The target is a eukaryotic serine/threonine-protein phosphatase, possibly just one domain of it.

Target sequence: MATQRQAGVDPALLDYIIERLTEVRSARLGKQLVELSETEIRKLCLASKDIFLQQPNLLEIKPPIKICGLFERGGYPPEANYLFLGSYVDHGKQSLETICLLLAYKIKYPENFFLLRGNHECAYINRLYGFYDECKRRYNVRLWKIFTDCFNCLPVAALIDKKILCMHGGLSPDLANLDQIRNLPRPTDVPDTGLLCDLLWSDPCRDIQGWGMNDRGVSYTFGPDKVSEFLTKHDLDLVCRANEVIYQLTSFHTFVYDSSLSGH

Starting nanobody, numbered sequentially along the chain: QVQLVESGGGLVQPGGSLRLSCAASGFTFSVVFMNWYRQVPGQGLEWVTSIDTGGRTVYADSVKGRFTVSRDNPKSTVSLQMNSLKPEDTGVYYCMAAFSYPAGEKHWGQGTQVTVSS

A model of the two together, with the target as the first chain:
């Protein structure tokens, strides 16, 4: 064979993995854990990492698309296009099943399924909030490092229909133009200050003007004036972010954007 | 042992200036988010300003343009230059170190009194 297989996943194996992960969700997740081999998980991480690096850091997406945190009742790929806003790990005992299913769908539908980096896709954070311990307990620390390498390659923002800017956290005092997002290096850890940090960690605050203190001990809050200023400057309609409450990351509100409906 | 010691408070007339200092010890100063708060008589504790590990600053609306926060990482100090002081700036000023783990863990100094009186 003259063609070397890329760091992808054989389509039949990928379909098998998806079927197994989907069966666990149907059979009630807390009752049974999916048994994936370490090798299968490594293949998912390596293949999805390559796709993330081949796609831009600021994704440009055309509607229709569903923007959500996790799969909602009543919908699976390929029935819709999906954009997920980050923080897939550190949620209970089954973060591995969740992230593996999302990576498997990314590999299968690379142009219809999009994952943004959240503040928990960071080695420092997920070492403290459960994912490291889950990987160590169910597999080993090497696998956690493989996930870390994959997370360091996730895109950090999306621009839908050239009008909706999406990210996990929010705006940054350092964000003057969208090319700055495109030019962020990958792979990268999340630094404790600067543009990438703010995109993942900042929060809105209705009661201030400008930038303010963030009770998280990292990044800032931004007031409505900063949102309005940014939207006007960049000819955007909306900034879309994940829910700021960590405990609600497994139950995101689904926002469906369809340009045929936006005329109202 | 985390310690934060404020200094530089005092009595000043309206329109005057003061410079507060906070000396930090017992932790790696350069990687910690530093803050100034104040306790104004008859009010709760009020956030004044923050300076992050990269030197970026944010201010409460009530002090924007009058106060300037800075940090000196080699000396483990954070400073607050307060200009155009008003009677409503009177209070006890606290330095606070905010840690991201556990999220929102905070360590406070004992405070320094600032009195703005005509």
């Amino acid at each position: 064979m003259a063609t070397q297989r890329q760091a992808g996943v054989d389509p039949a194996l990928l379909d098998y993995i998806i079927e197994r992960l989907t069966e666990v969700r149907s059979a009630r997740l807390g009752k049974q854990l999916v048994e994936l081999s370490e090798t299968e998980i490594r293949k998912l991480c390596l293949a999805s990492k390559d796709i993330f690096l081949q796609q831009p850091n600021l994704l440009e997406i055309k509607p229709p698309i569903k923007i959500c945190g996790l799969f909602e009742r009543g919908g699976y790929p390929p029935e819709a296009n999906y954009l997920f806003l980050g923080s897939y790990v550190d949620h209970g005992k089954q973060s591995l099943e969740t992230i593996c299913l999302l990576l498997a769908y990314k590999i299968k539908y690379p142009e219809n399924f999009f994952l943004l980096r959240g503040n928990h896709e960071c080695a420092y954070i997920n070492r403290l909030y459960g994912f490291y311990d889950e990987c160590k307990r169910r597999y080993n620390v090497r696998l956690w490092k493989i996930f870390t390498d994959c997370f360091n390659c996730l895109p950090v923002a999306a621009l839908i229909d050239k009008k909706i800017l999406c990210m996990h956290g929010g705006l940054s005092p350092d964000l003057a133009n969208l090319d700055q997002i495109r030019n962020l290096p990958r792979p990268t850890d999340v630094p404790d200050t600067g543009l990438l940090c703010d995109l993942l960690w900042s929060d809105p605050c209705r009661d201030i003007q400008g930038w303010g203190m963030n009770d998280r001990g990292v990044s800032y809050t931004f007031g409505p004036d900063k949102v309005s200023e940014f939207l006007t400057k960049h000819d955007l309609d909306l900034v879309c972010r994940a829910n700021e409450v960590i405990y609600q990351l497994t139950s995101f509100h689904t926002f469906v954007y369809d340009s045929s409906l936006s005329g109202h | 042992q985390v310690q934060l010691v404020e200094s530089g408070g005092g009595l000043v007339q309206p329109g005057g200036s003061l410079r507060l200092s906070c000396a930090a010890s017992g932790f790696t100063f350069s990687v910690v988010f530093m803050n100034w708060y104040r306790q104004v008589p008859g009010q709760g504790l009020e956030w004044v300003t923050s300076i992050d590990t990269g030197g970026r600053t944010v201010y409460a609306d009530s002090v924007k343009g009058r106060f300037t926060v800075s940090r000196d990482n080699p000396k483990s100090t954070v400073s607050l230059q307060m200009n155009s002081l008003k009677p409503e700036d009177t209070g006890v000023y606290y330095c606070m170190a905010a840690f991201s783990y556990p999220a929102g863990e905070k360590h406070w100094g004992q405070g320094t009194q600032v009195t703005v009186s005509s």

All the structures and outcomes that follow are computed predictions, and none has been measured in an experiment.

Our first variant is Y101→H, in the binder's CDR3, and the modelled interaction gets stronger. The tyrosine rests on the target's L128. Histidine keeps that contact and also reaches Y124 and I125 in the same helical region, so the smaller ring seems to settle more fully against this largely hydrophobic patch. This becomes the working design, the one we build on and compare against.

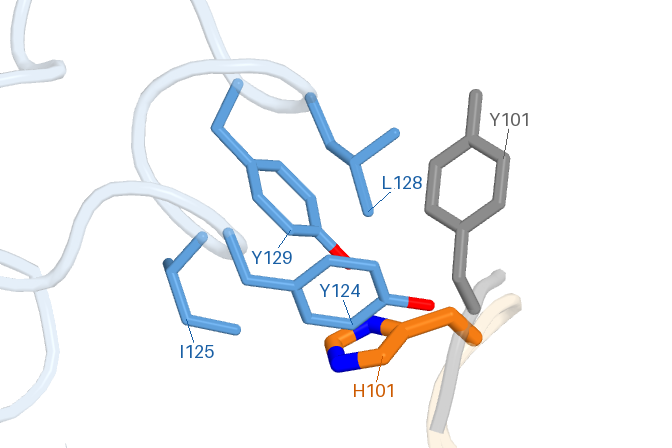
Y101→H, with the old side chain in gray, the new one in orange, and target residues Y124, I125, L128 and Y129 in blue. The close-ups each come from a single predicted structure, whose polar contacts are dashed; the text goes by what most predictions agree on, which may be fewer bonds.

With R56→N, in CDR2, the variant comes out far behind in the prediction. The arginine forms salt bridges with the target's D174 and D198, hydrogen-bonds to T193, and lies against G194 and Y220, with a backbone hydrogen bond to the latter. With asparagine, the binder cannot be placed reliably. A short, neutral amide presumably cannot replace a long cation spanning two carboxylates.

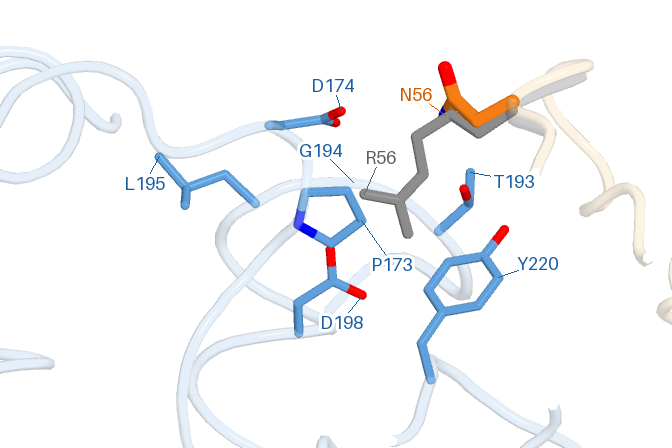
R56→N, laid onto the earlier design's pose, among target residues D174, T193, D198 and Y220.

At the same position, R56→F makes the modelled interaction much weaker. No dependable binding mode emerges, so we have no new contacts to inspect. Phenylalanine offers bulk, but its ring has no charge or conventional hydrogen-bond donor, which suggests that filling the space beside the target's aspartates is not enough.

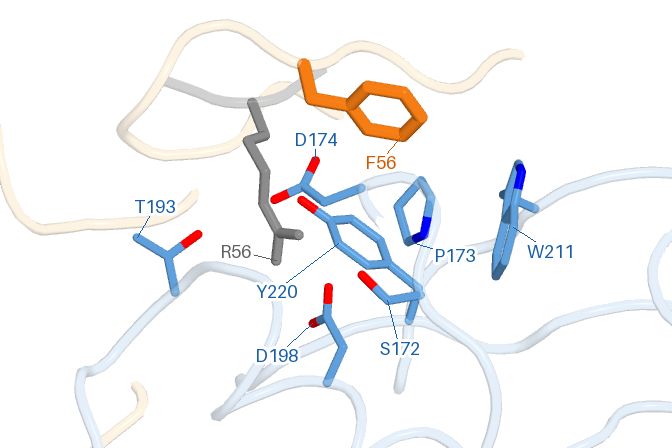
R56→F, with target residues P173, D174, D198, W211 and Y220.

Nearby in CDR2, G54→H falls far behind in the prediction. The glycine only grazes the target's T193, and with histidine the binder's placement becomes uncertain. There may be little room for a ring here, or the loop may need a backbone shape that glycine adopts more easily.

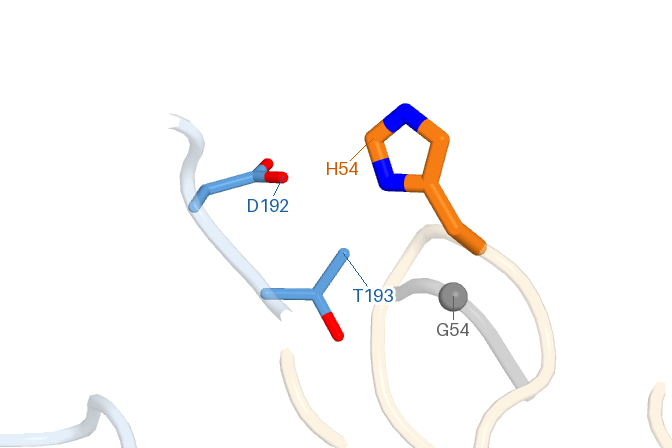
G54→H beside the target's D192 and T193.

Now take F33→M/R56→D, spanning CDR1 and CDR2: the modelled interaction gets much weaker. In the working design, F33 lies along the target loop from G217 to Y220, while R56 pairs with the target's D174 and D198. The variant has no trustworthy bound arrangement. Putting a negative charge opposite those aspartates is a likely cause, though this pair alone cannot separate the two substitutions.

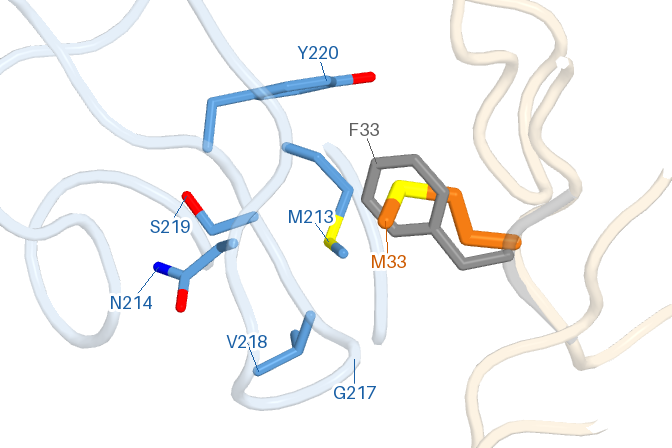
The F33→M substitution, laid onto the earlier design's pose, near the target's M213, G217, V218 and Y220.

In CDR3, F99→E leaves the variant far behind in the prediction. Phenylalanine only brushes the target's R216 and G217, and glutamate just skims G217. Elsewhere, the binder's F33 loses target G217 and S219, and its D52 no longer rests against target Y220. Binder residues D52 and P102 gain contacts with the target's T193 and W201 respectively, but the binder's D61 comes close to the like-charged D225 on the target. Such scattered changes suggest that F99 helps position the binder.

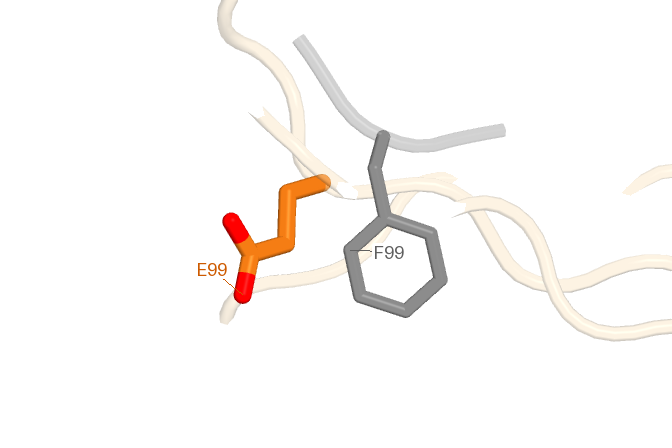
F99→E, with no target residue close enough to be drawn.

On its own, F33→M comes out ahead in the prediction. Methionine keeps the contacts with the target's V218 and Y220 and gives up G217 and S219, while the binder's H101 gains the target's W201. A flexible hydrophobic chain may let the surrounding interface settle better than the rigid ring does. This also points to R56→D as the trouble in the earlier pair. M33 joins H101 in the working design.

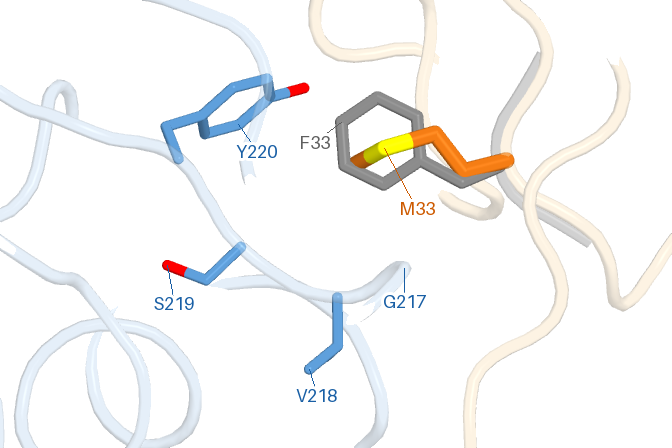
F33→M against target residues G217, V218, S219 and Y220.

Back in CDR3, S100→D makes the modelled interaction much weaker. Serine sits against the target's G217, whereas aspartate makes only a glancing contact with Y124. The binder's H101 loses the target's I125, and a new contact between binder D61 and target Q209 does not compensate. A plausible reading is that a carboxylate is costly to shelter here and disturbs its neighbour.

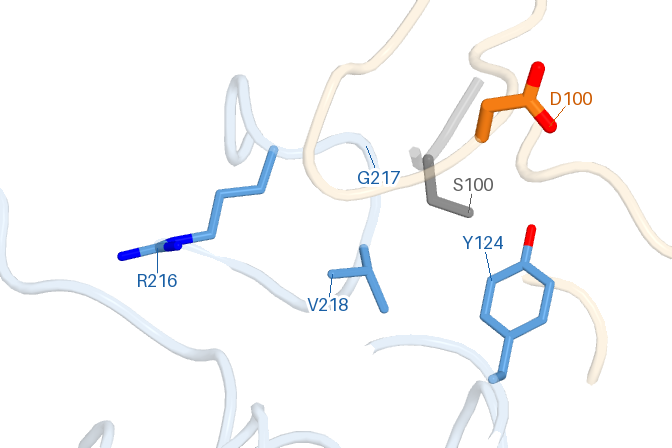
S100→D, with the target's Y124, R216, G217 and V218.

One residue earlier, F99→D comes out far behind in the prediction. Both side chains make only marginal contact with the target's R216 and G217, and the binder's Y37 gains a contact with target M213, so the contacts do not explain the loss. Since both acids fare poorly, the aromatic ring may support the loop, or negative charge may be unwelcome here.

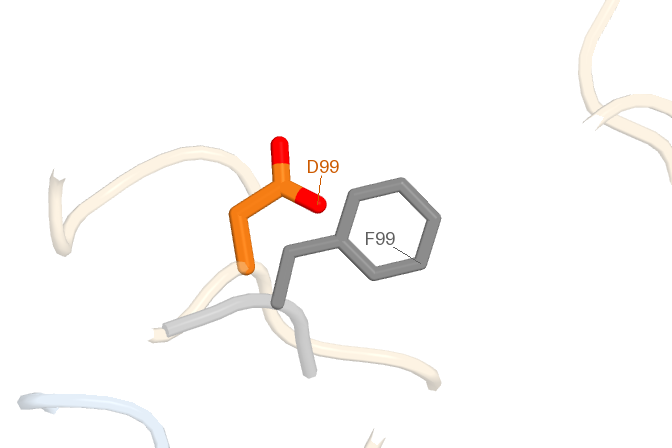
F99→D, with no target residue near enough to appear.

When we turn to D52→Y, in CDR2, the modelled interaction gets far weaker. The aspartate hydrogen-bonds to the target's T193 and Y220 and also nestles against Y220. With tyrosine, no reliable complex is predicted. The large ring probably crowds this site and cannot reproduce the geometry of those bonds.

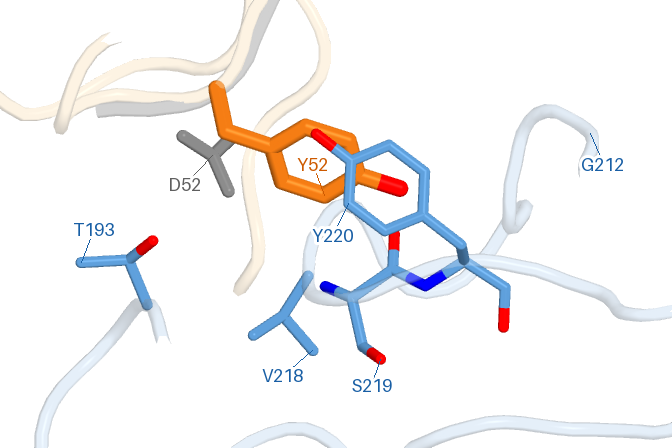
D52→Y, laid onto the earlier design's pose, with target residues T193, V218, S219 and Y220.

The adjacent pair T53→I/G54→Q lands far behind in the prediction. Threonine touches and hydrogen-bonds to the target's D192, and glycine lies at the edge of T193; the variant's position on the target is unresolved. Isoleucine removes a hydroxyl and glutamine adds bulk where there was no side chain. Either could be responsible, or both.

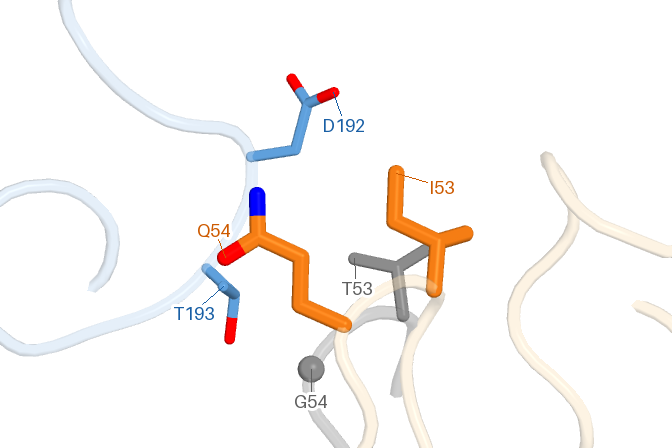
T53→I/G54→Q next to target residues D192 and T193.

Returning to CDR1 with M33→E, we find the modelled interaction much weaker. Methionine lies against the target's V218 and Y220, while glutamate leaves the binder without a convincing placement. Both phenylalanine and methionine are tolerated here, so the likely problem is pressing a charge against a mostly nonpolar surface.

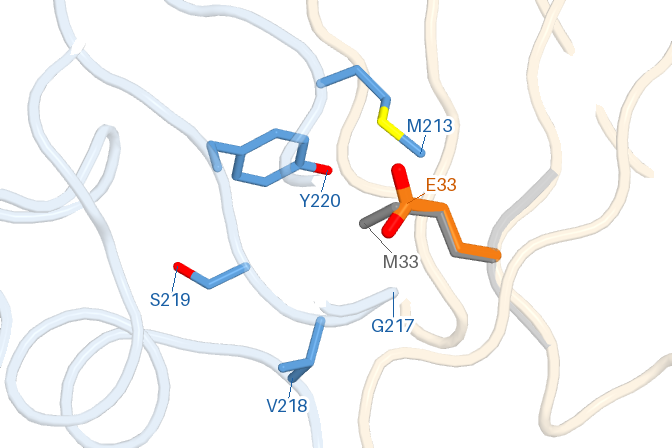
M33→E, laid onto the earlier design's pose, with target residues M213, G217, V218 and Y220.

Two residues along, N35→Y comes out far behind in the prediction. Asparagine hardly reaches the target's M213, while tyrosine leans on it and hydrogen-bonds to the backbone of N214. Meanwhile, the binder's M33 gains target G217 and its H101 loses target W201. These contacts do not readily account for so large a drop. Perhaps accommodating the ring strains the binder.

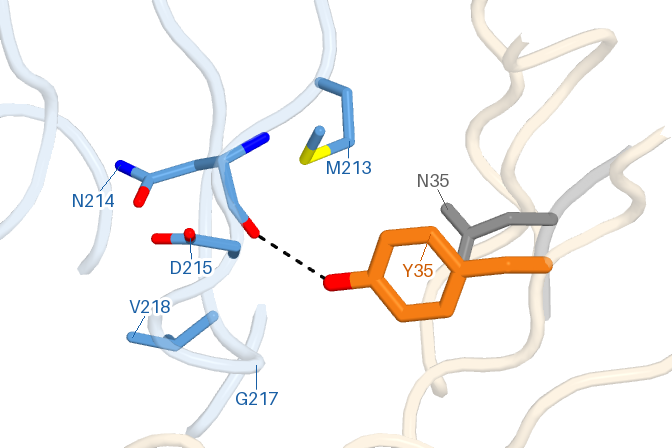
N35→Y, with the target's M213, N214 and D215.

With I51→P/S100→V, in CDR2 and CDR3, the prediction stays about level. Neither residue at position 51 makes lasting contact with the target. Valine keeps serine's contact with target G217 and adds V218. The binder's M33 also gains G217, and its S50 forms a backbone hydrogen bond with target Y220. However, binder D52 loses its hydrogen bond to Y220, and H101 loses the target's I125 and W201. The gains and losses may simply cancel, and neither substitution is carried forward.

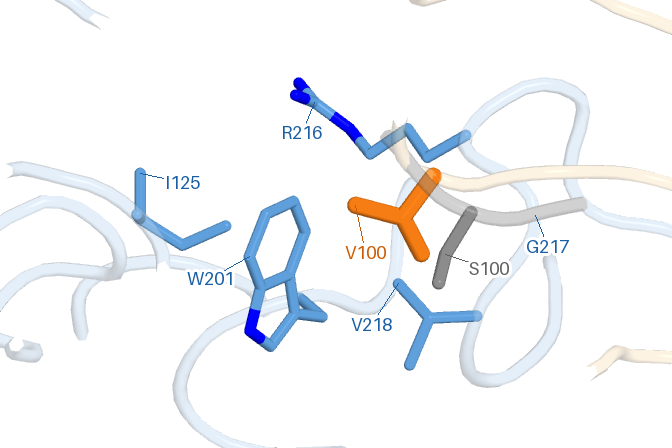
The S100→V substitution, with target residues I125, W201, G217 and V218.

For G54→N, in CDR2, the modelled interaction gets weaker. Asparagine rests on the target's T193, which glycine only grazes, and binder residues S50, D52 and V58 gain contacts with target Y220, T193 and P173 respectively. But the binder's R56 loses its close packing with target D174 and its backbone hydrogen bond to Y220. Together with the earlier substitutions here, this suggests that a side chain at position 54 disturbs the loop presenting the arginine.

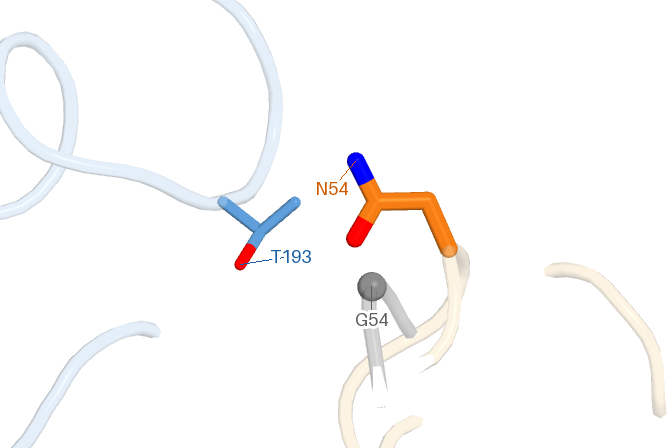
G54→N beside the target's T193.

The pair V31→R/A103→I, in CDR1 and CDR3, comes out ahead in the prediction. Valine has no consistent target contact, whereas arginine lies against the target's Y124 and forms a salt bridge with D192. Alanine scarcely meets target Y129, while isoleucine fits against Y129, W201 and R216 and makes a backbone hydrogen bond with Y129. Around them, binder residues M33 and V58 gain target G217 and G212 respectively, and binder S100 shifts from G217 to V218. The binder's T53 loses its hydrogen bond to D192, and its H101 loses W201. Both the charge pairing and the fuller hydrophobic fit could help, but we cannot apportion the credit. Both substitutions enter the working design.

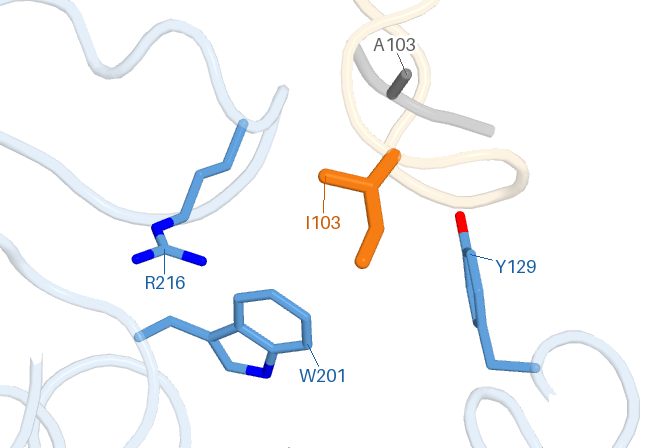
The A103→I substitution, with target residues Y129, W201 and R216.

The best design overall therefore carries V31→R/F33→M/Y101→H/A103→I. It comes out far ahead of the starting nanobody in the prediction, and its interface is modelled with confidence.

Final sequence: QVQLVESGGGLVQPGGSLRLSCAASGFTFSRVMMNWYRQVPGQGLEWVTSIDTGGRTVYADSVKGRFTVSRDNPKSTVSLQMNSLKPEDTGVYYCMAAFSHPIGEKHWGQGTQVTVSS

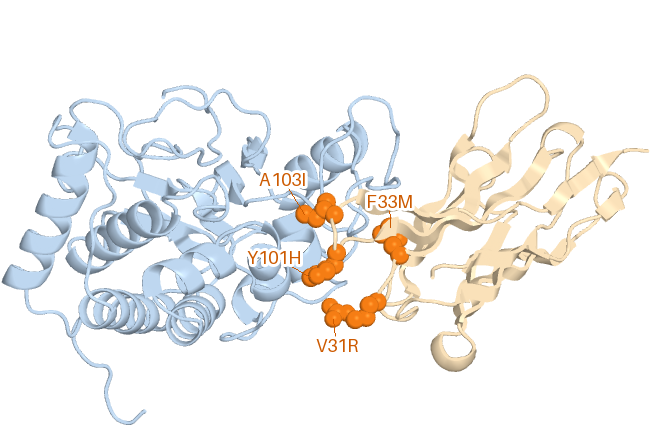
The whole final complex, with the target in pale blue, the binder in pale orange, and side chains that differ from the start as orange spheres.

So what does this target want from a binder? The predictions favor a polar anchor in CDR2: arginine at 56 to bridge the target's D174 and D198, aspartate at 52 to hydrogen-bond with T193 and Y220, and glycine at 54 between them. Along the target loop from W211 to Y220, they favor a flexible hydrophobic methionine at binder position 33. The binder's W47 and V58 also rest on that loop, and its K106 pairs with target D215, though none of these three is varied here. Facing the target's helices, histidine is preferred to tyrosine at 101, and arginine at 31 with isoleucine at 103 is favored as a pair.

The predictions argue against replacing the binder's R56, adding a side chain at 54, introducing tyrosine at 35 or 52, or placing acids at 33, 99 or 100. They also favor caution with residues such as G54 and F99, which hardly meet the target yet tolerate none of the substitutions tried.